Scientist: The surface this antibody Fv covers is a loop and neighbouring helices on the Rap1a immunity protein domain-containing protein from Massilia horti.

The target is MIFGLLVVVGGYAAGAGKTILFPPQLSSTDFVRQWRGAPGFPADWPPRVQGDKAYAEGYLAAVVDLTQGTKWCSPAQMEPGERDDRVIYAVEKSPTNTNAAKALLDQYVARFPCQ

The starting design is VH: EVQLVQSGAEVKKPGASVKVSCKASGYTFTKNSIYWVRQAPGQGLEWIGEIDSPEGEQNFNEKFKSRATLTVDTSTSTAYLELSSLRSEDTAVYYCARYGAEEYWGQGTLVTVSS VL: DIQMTQSPSSLSASVGDRVTITCKASQNIRYFLAWFQQKPGKAPKGLIYSTDDLYSGVPSRFSGSGSGTDFTLTISSLQPEDFATYYCQQYNRPPLTFGQGTKVEIK

Computed backbone of the complex, before any changes:
Amino acid sequence: MIFGLLVVVGGYAAGAGKTILFPPQLSSTDFVRQWRGAPGFPADWPPRVQGDKAYAEGYLAAVVDLTQGTKWCSPAQMEPGERDDRVIYAVEKSPTNTNAAKALLDQYVARFPCQ
Amino acid sequence: EVQLVQSGAEVKKPGASVKVSCKASGYTFTKNSIYWVRQAPGQGLEWIGEIDSPEGEQNFNEKFKSRATLTVDTSTSTAYLELSSLRSEDTAVYYCARYGAEEYWGQGTLVTVSS
Amino acid sequence: DIQMTQSPSSLSASVGDRVTITCKASQNIRYFLAWFQQKPGKAPKGLIYSTDDLYSGVPSRFSGSGSGTDFTLTISSLQPEDFATYYCQQYNRPPLTFGQGTKVEIK
């Protein structure tokens, strides 16, 4: 039996009757929350936490793929994991909740300008 | 359901070694880590270290690193803590635990070190 | 090593009370903070990880908050089964370290 593709279109009217499409735009606060993980190795994490982390990693990868080498430049002497952790930590410390991709990009640009 | 069952109480003399077992059931043991915590009588909790099954990668509290050995036997789904050169201050209840969607702990093993 | 200091060391409260326990880290641990409950003669039980995420099966009356160095466990309406000692734990850097514990006594 061929299983049909389930298309989820999130329609939600809030306040002024606007529809919020699913998934909603990711906030910087929500990105940091999804990035957190849990105690122990990733294989041990609750399934929700594993899913959240995988989503956040893909989201970050897309931001990096689009902008590295043009908007900012990766430092030659730093591992990508450390580079990314510094950016995410800067977003975590920020009091402003804004679009996650913008917040991440702004921190990459600020910390790792192209020479 | 996940269960961690530890070996029975031990009485040891100073200078001896002890090996505490922690048998896991109710989940696939091949991708989970086990961590060890102890609690001296009337005191708080102290982390000893952790081991990743099946690769056997370990992280230790430096305090115990020279005297503690963590091992895993995947064929029996059993983790082991061996602590050598025992001293009276090693008297404690020793717990194994695993991370997960629910946190799981063994029942504890009392190790008493006295002359 | 990162030292974790809990306050108060003990408290007494009535069923239905809101109970708050604080935990302070000696250095920034971001959100890498867990809370445990331990009843006499029993193994500890995890309540919260990542500052404010509840483990499965933990009642919603438990909540966590904080960031950086200052963290709080709240029990919104204390129940008889909540009589226990509570520990915070940091897992930002090895060695993982626990607070000294807070004993909650029910009057």
């Amino acid at each position: 039996m061929i299983f049909g593709l389930l298309v989820v279109v999130g329609g939600y009217a809030a306040g002024a009757g606007k529809t919020i499409l699913f998934p909603p735009q990711l906030s910087s606060t929500d990105f940091v929350r999804q990035w957190r993980g849990a105690p122990g190795f990733p294989a041990d994490w609750p399934p929700r936490v594993q899913g959240d982390k995988a989503y956040a990693e893909g989201y970050l990868a897309a931001v990096v793929d689009l902008t590295q080498g043009t908007k900012w430049c990766s430092p030659a002497q730093m591992e990508p994991g450390e580079r990314d952790d510094r950016v995410i930590y800067a977003v975590e410390k920020s009091p402003t909740n804004t679009n996650a991709a913008k917040a991440l990009l702004d921190q990459y640009v600020a910390r790792f300008p192209c020479q | 359901e996940v269960q961690l069952v530890q070996s029975g109480a031990e009485v040891k003399k100073p200078g001896a070694s002890v090996k505490v077992s922690c048998k896991a059931s109710g989940y696939t043991f091949t991708k989970n880590s086990i961590y060890w915590v102890r609690q001296a009588p009337g005191q708080g909790l102290e982390w000893i270290g952790e081991i990743d099954s099946p690769e056997g990668e370990q992280n230790f509290n430096e305090k115990f690193k020279s005297r503690a050995t963590l091992t895993v036997d995947t064929s029996t789904s059993t983790a082991y803590l061996e602590l050598s050169s025992l001293r009276s201050e090693d008297t404690a209840v020793y717990y194994c635990a695993r991370y997960g969607a629910e946190e799981y702990w063994g029942q504890g093993t009392l190790v008493t070190v006295s002359s | 090593d990162i030292q974790m200091t809990q306050s108060p060391s003990s408290l007494s409260a009535s069923v239905g009370d809101r109970v708050t326990i604080t935990c302070k880290a000696s250095q920034n641990i971001r959100y890498f903070l867990a809370w445990f409950q331990q009843k006499p003669g029993k193994a500890p039980k995890g309540l919260i990880y990542s500052t404010d995420d509840l483990y499965s099966g933990v009642p919603s009356r438990f909540s966590g908050s904080g960031s950086g160095t200052d963290f709080t466990l709240t029990i919104s309406s204390l129940q008889p089964e909540d009589f226990a000692t509570y520990y915070c734990q940091q897992y930002n850097r090895p060695p993982l370290t626990f607070g000294q514990g807070t004993k909650v006594e029910i009057k």

Colleague: H: and L: mark the binder's heavy and light chains, each numbered sequentially; unprefixed residues are the target's. All structures and binding effects here are computed, not measured.

Scientist: Is binding gained or reduced with L:Tyr31 to Glu plus L:Phe32 to Tyr?

Colleague: Greatly reduced, by prediction. In the parent sequence, L:Tyr31 lies against Arg36 and Glu92, while L:Phe32 grazes Arg36. The mutant has no reliable pose. Glutamate might repel Glu92, but the edits aren't separated.

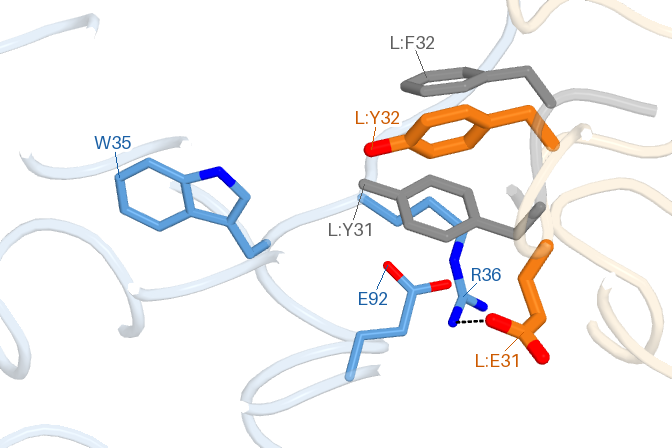
L:Tyr31 to Glu and L:Phe32 to Tyr near Arg36 and Glu92, with old side chains gray, new ones orange and target residues blue. Throughout, dashed lines are the polar contacts of just the one model drawn; the discussion ignores those that don't recur across predictions.

Scientist: Summarise the consequence of L:Asp52 to Trp with L:Tyr55 to Lys.

Colleague: Much weaker predicted binding, with no dependable pose. L:Asp52 forms salt bridges with Arg33 and Arg36, which tryptophan cannot replace. L:Tyr55 only brushes Pro39, so the lost charge is the likelier cause.

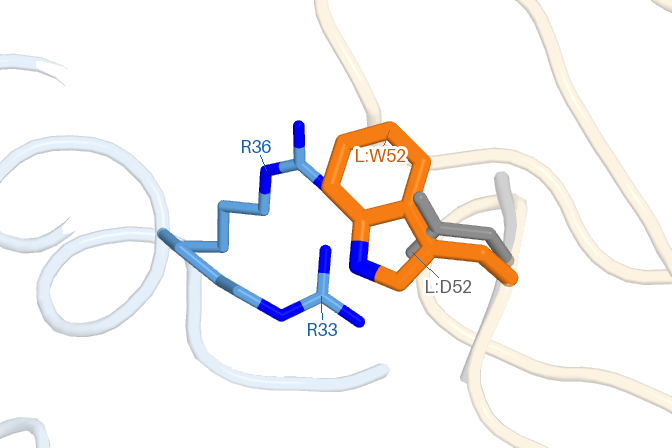
L:Asp52 to Trp, overlaid on the parent pose, with Arg33 and Arg36.

Scientist: Do H:Arg98 to Glu and L:Tyr31 to Ala make a weaker binder?

Colleague: Yes, far weaker in the model, and its placement is uncertain. Alanine removes the ring against Arg36 and Glu92. H:Arg98 barely reaches Asp44, but glutamate there could repel it.

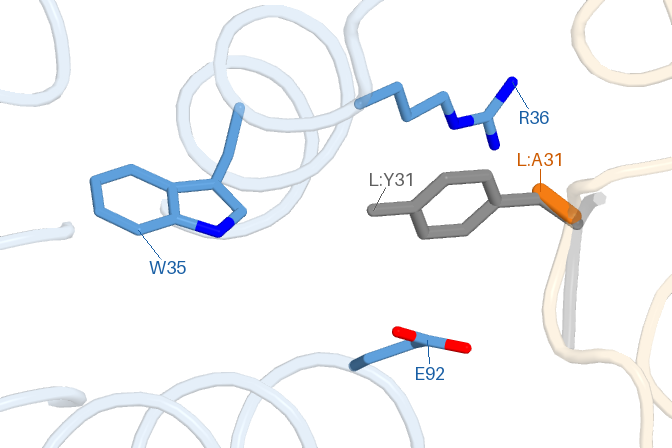
L:Tyr31 to Ala, overlaid on the parent pose, with Arg36 and Glu92.

Scientist: Is binding gained or reduced with L:Ser50 to Tyr and L:Tyr55 to Ser?

Colleague: Predicted binding drops sharply, leaving no trustworthy pose. L:Ser50 makes backbone-mediated hydrogen bonds with Arg36 and Gly37, so close in that a ring may not fit. The light touch of L:Tyr55 on Pro39 may go too.

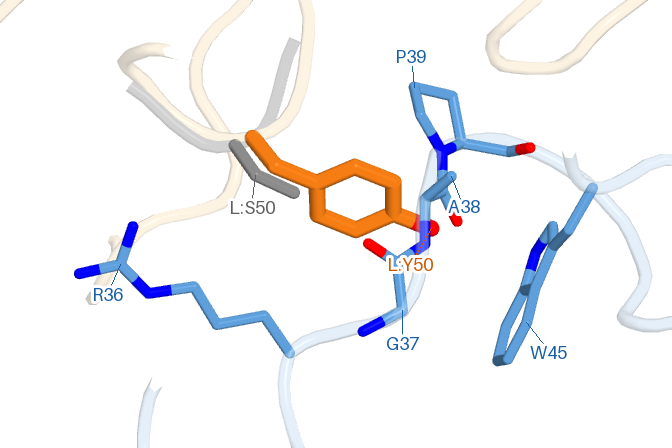
L:Ser50 to Tyr, overlaid on the parent pose, with Arg36, Gly37 and Pro39.

Scientist: Summarise the effect of H:Tyr99 to Trp with L:Arg30 to Pro.

Colleague: Heavily reduced predicted binding, without a settled pose. H:Tyr99 rests on Pro39, Gly40 and Asp44, where tryptophan may be too big. L:Arg30 pairs with Asp85 and Glu92 and leans on Tyr89; proline loses that charge and constrains the backbone.

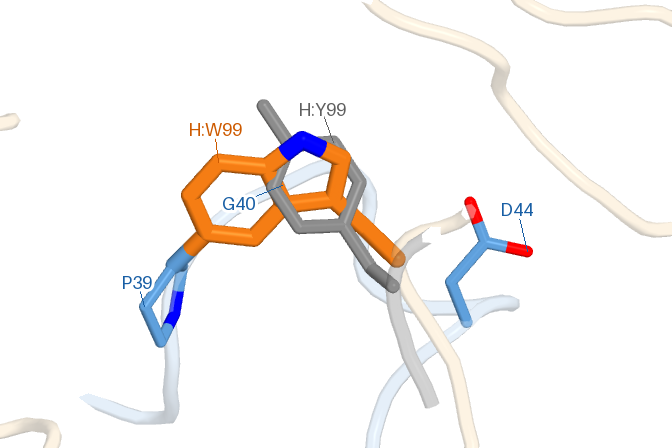
H:Tyr99 to Trp, with Pro39, Gly40 and Asp44.

Scientist: Do H:Ser33 to Tyr and H:Glu50 to Gln weaken binding?

Colleague: Yes, greatly, in the prediction, and no clear pose emerges. H:Ser33 touches Phe41 and hydrogen-bonds to Asp44, an arrangement tyrosine could crowd. H:Glu50 only skims Phe41, though its share is unknown.

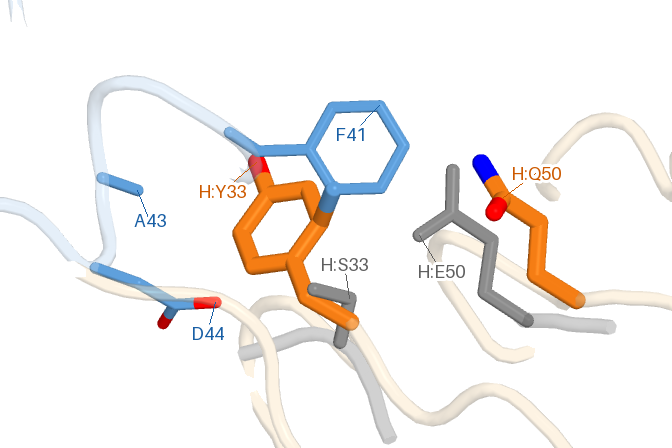
H:Ser33 to Tyr and H:Glu50 to Gln, with Phe41 and Asp44.

Scientist: Gained or reduced with H:Ser33 to Gln and L:Asp53 to Glu?

Colleague: Markedly reduced, the model says, with no credible pose. L:Asp53 forms salt bridges with Arg33 and Arg48. Glutamate keeps the charge, and glutamine could still hydrogen-bond to Asp44, but both are longer, so reach may matter.

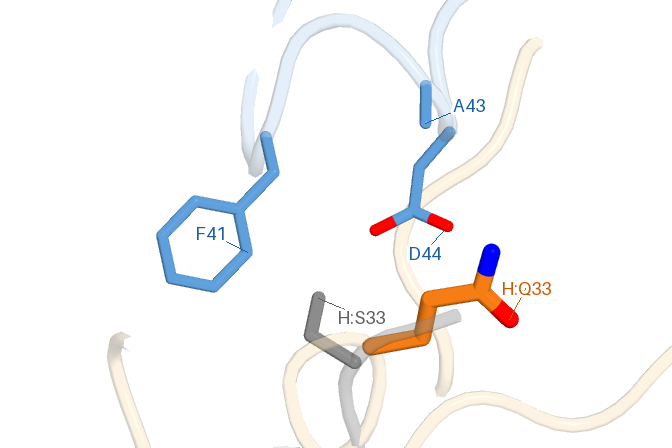
H:Ser33 to Gln, overlaid on the parent pose, with Phe41 and Asp44.

Scientist: Summarise the consequence of L:Tyr91 to Glu.

Colleague: A large predicted loss, and an unresolved pose. This CDR-L3 ring packs against Pro39. Aromatic faces suit proline, whereas a carboxylate presumably gains little there.

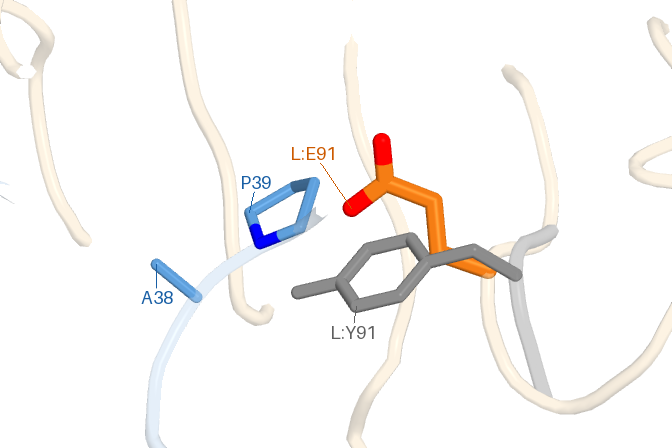
L:Tyr91 to Glu, overlaid on the parent pose, with Ala38 and Pro39.

Scientist: Do H:Asn32 to Tyr and L:Tyr31 to Phe make a weaker binder?

Colleague: Yes, much weaker as modelled, with no firm pose. H:Asn32 has no lasting target contact, and phenylalanine keeps the ring that meets Arg36 and Glu92, so the contacts don't explain it.

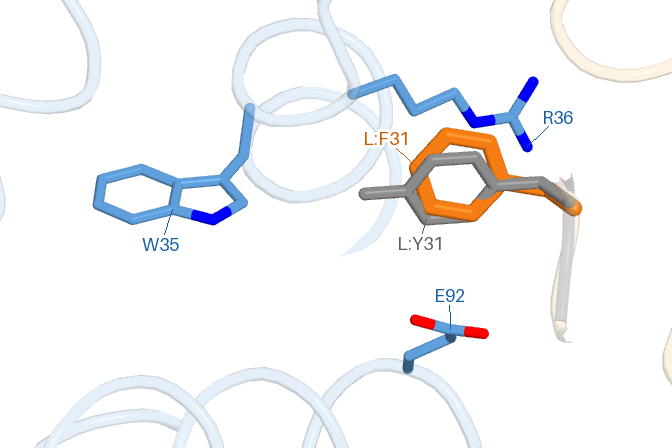
L:Tyr31 to Phe, with Trp35, Arg36 and Glu92.

Scientist: Is binding gained or reduced with H:Ala101 to Asp?

Colleague: Gained, by prediction. This CDR-H3 position packs against Pro46 both before and after, and no new salt bridge appears, so the reason is unclear. The mutant becomes the parent sequence.

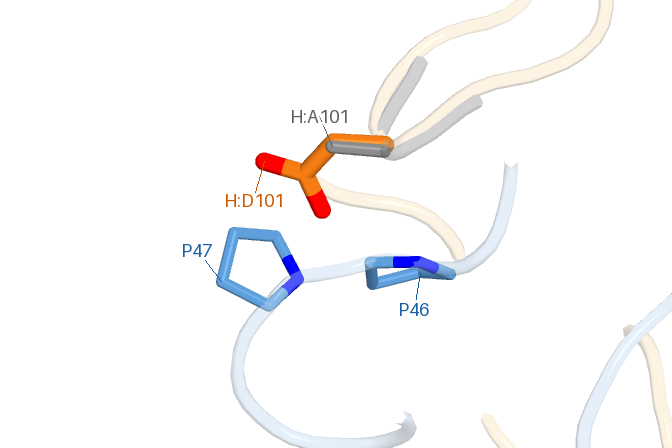
H:Ala101 to Asp, with Pro46 and Pro47.

Scientist: Summarise the effect of H:Asp52 to Val with L:Tyr31 to Leu.

Colleague: Strongly reduced predicted binding, with no reliable pose. H:Asp52 touches Phe41 but sits near the like-charged Asp44. Valine removes that charge, while leucine removes the ring against Arg36 and Glu92. Either edit could be responsible.

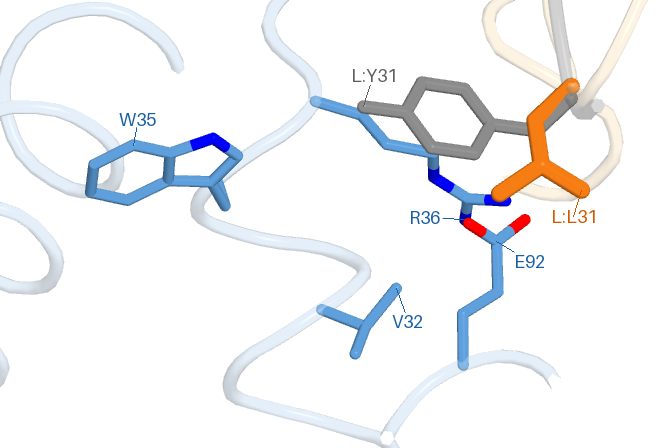
L:Tyr31 to Leu, with Val32, Arg36 and Glu92.

Scientist: Does L:Tyr31 to Phe alone weaken binding?

Colleague: Yes, the predicted loss is large and the pose uncertain. Only the hydroxyl goes. It may help beside the charged Arg36 and Glu92 in this parent sequence, but no hydrogen bond from it is evident.

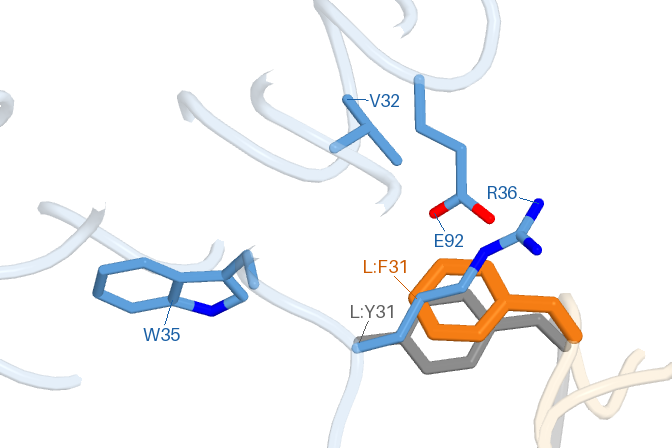
L:Tyr31 to Phe, with Val32, Arg36 and Glu92.

Scientist: Gained or reduced with L:Asp52 to Ser and L:Tyr91 to Leu?

Colleague: Computed binding is greatly reduced, without a dependable pose. Serine cannot form salt bridges with Arg33 and Arg36, and leucine offers Pro39 no aromatic face. Both losses plausibly contribute.

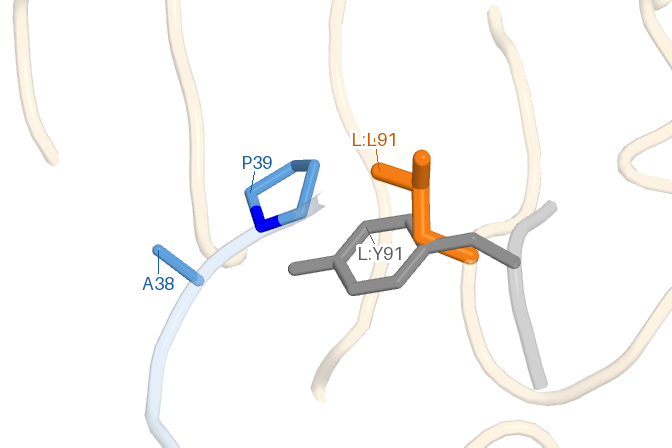
L:Tyr91 to Leu, overlaid on the parent pose, with Ala38 and Pro39.

Scientist: Summarise the consequence of L:Tyr31 to Leu alone.

Colleague: Far weaker predicted binding, with no settled pose. A branched chain probably fits against Arg36 and Glu92 less well than a flat ring. This edit could account for the earlier loss with H:Val52.

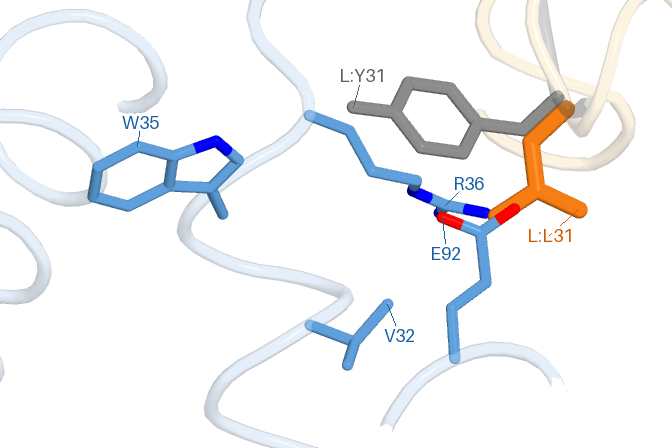
L:Tyr31 to Leu, overlaid on the parent pose, with Arg36 and Glu92.

Scientist: Do L:Arg30 to Asn and L:Tyr31 to Phe make a weaker binder?

Colleague: Yes, far weaker by prediction, and the binder shifts. The salt bridges to Asp85 and Glu92 vanish, and L:Asn30 only brushes Thr29 and Val32. L:Phe31 moves onto Thr29 and Arg33, and L:Phe32 gains packing on Val32, Arg33 and Arg36. Hydrogen bonds from L:Asn28 to Tyr89 and from L:Ser50 to Arg36 and Gly37 are lost. The arginine may help anchor CDR-L1.

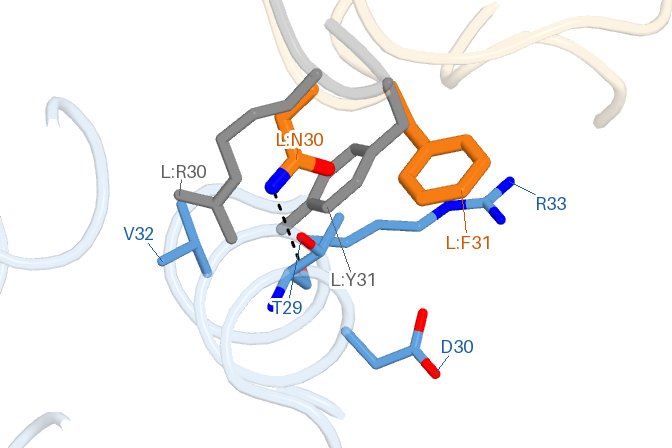
L:Arg30 to Asn and L:Tyr31 to Phe, with the old binder overlaid on the new pose near Thr29, Val32 and Arg33.

Scientist: Gained or reduced with H:Asp52 to Gln and H:Glu57 to Lys?

Colleague: Gained, the model predicts. Both CDR-H2 positions still pack against Phe41, but the like charge beside Asp44 is gone. A less negative loop probably suits that patch, though neither edit can be credited alone. Both join the parent sequence.

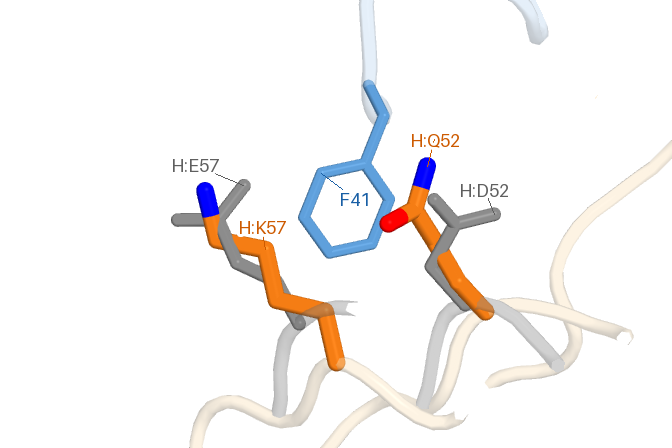
H:Asp52 to Gln and H:Glu57 to Lys, with Phe41.

Scientist: Summarise the effect of L:Tyr31 to Phe with L:Phe32 to Asn.

Colleague: Enhanced predicted binding, so both are kept. L:Phe31 still lies against Arg36 and Glu92, while L:Asn32 gives up the faint touch on Arg36. H:Asp101 gains packing on Pro47 and L:Tyr49 on Pro46, although L:Ser50 loses its hydrogen bond to Gly37. Since L:Phe31 alone fares badly in the previous parent sequence, it seems to depend on its smaller neighbour, the new CDR-H2, or both.

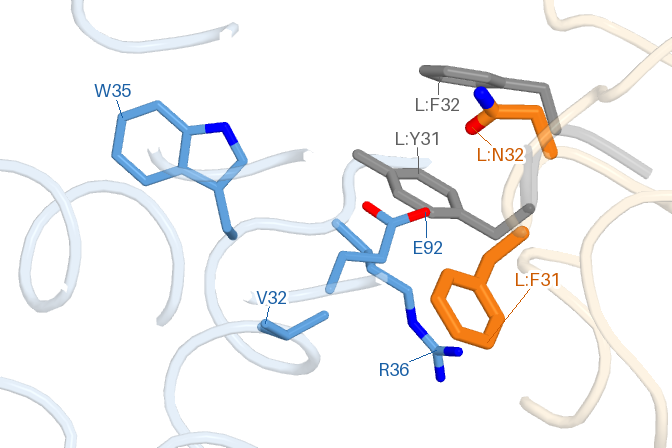
L:Tyr31 to Phe and L:Phe32 to Asn, with Trp35, Arg36 and Glu92.

Scientist: Which design is best overall?

Colleague: That mutant, predicted to bind far better than the start, with a confidently modelled interface. It carries H:Gln52, H:Lys57, H:Asp101, L:Phe31 and L:Asn32.

Its sequence is VH: EVQLVQSGAEVKKPGASVKVSCKASGYTFTKNSIYWVRQAPGQGLEWIGEIQSPEGKQNFNEKFKSRATLTVDTSTSTAYLELSSLRSEDTAVYYCARYGDEEYWGQGTLVTVSS VL: DIQMTQSPSSLSASVGDRVTITCKASQNIRFNLAWFQQKPGKAPKGLIYSTDDLYSGVPSRFSGSGSGTDFTLTISSLQPEDFATYYCQQYNRPPLTFGQGTKVEIK

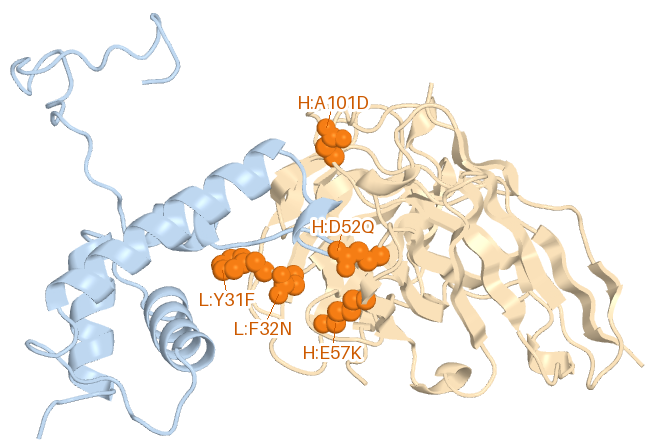
The final complex, target pale blue and binder pale orange, with side chains that differ from the start as orange spheres.

Scientist: What does this target want from a binder?

Colleague: The predictions favor matched charges on the helices: L:Asp52 and L:Asp53 facing Arg33, Arg36 and Arg48, and L:Arg30 facing Asp85 and Glu92. Over the Pro39 loop they favor aromatic rings, namely H:Tyr99, L:Tyr91 and L:Tyr49 from the framework. A ring at L:31 suits Arg36 and Glu92, though phenylalanine helps only in the final combination.

They also favor small hydrogen-bonding side chains at H:33 and L:50, aspartate at H:101, and a less acidic CDR-H2 near Phe41 and Asp44. They argue against enlarging those serines, removing the salt bridges, or replacing L:Tyr31 or L:Tyr91 with non-aromatic residues. The warnings about the rings have support from single edits; the others rest on paired ones and are less certain.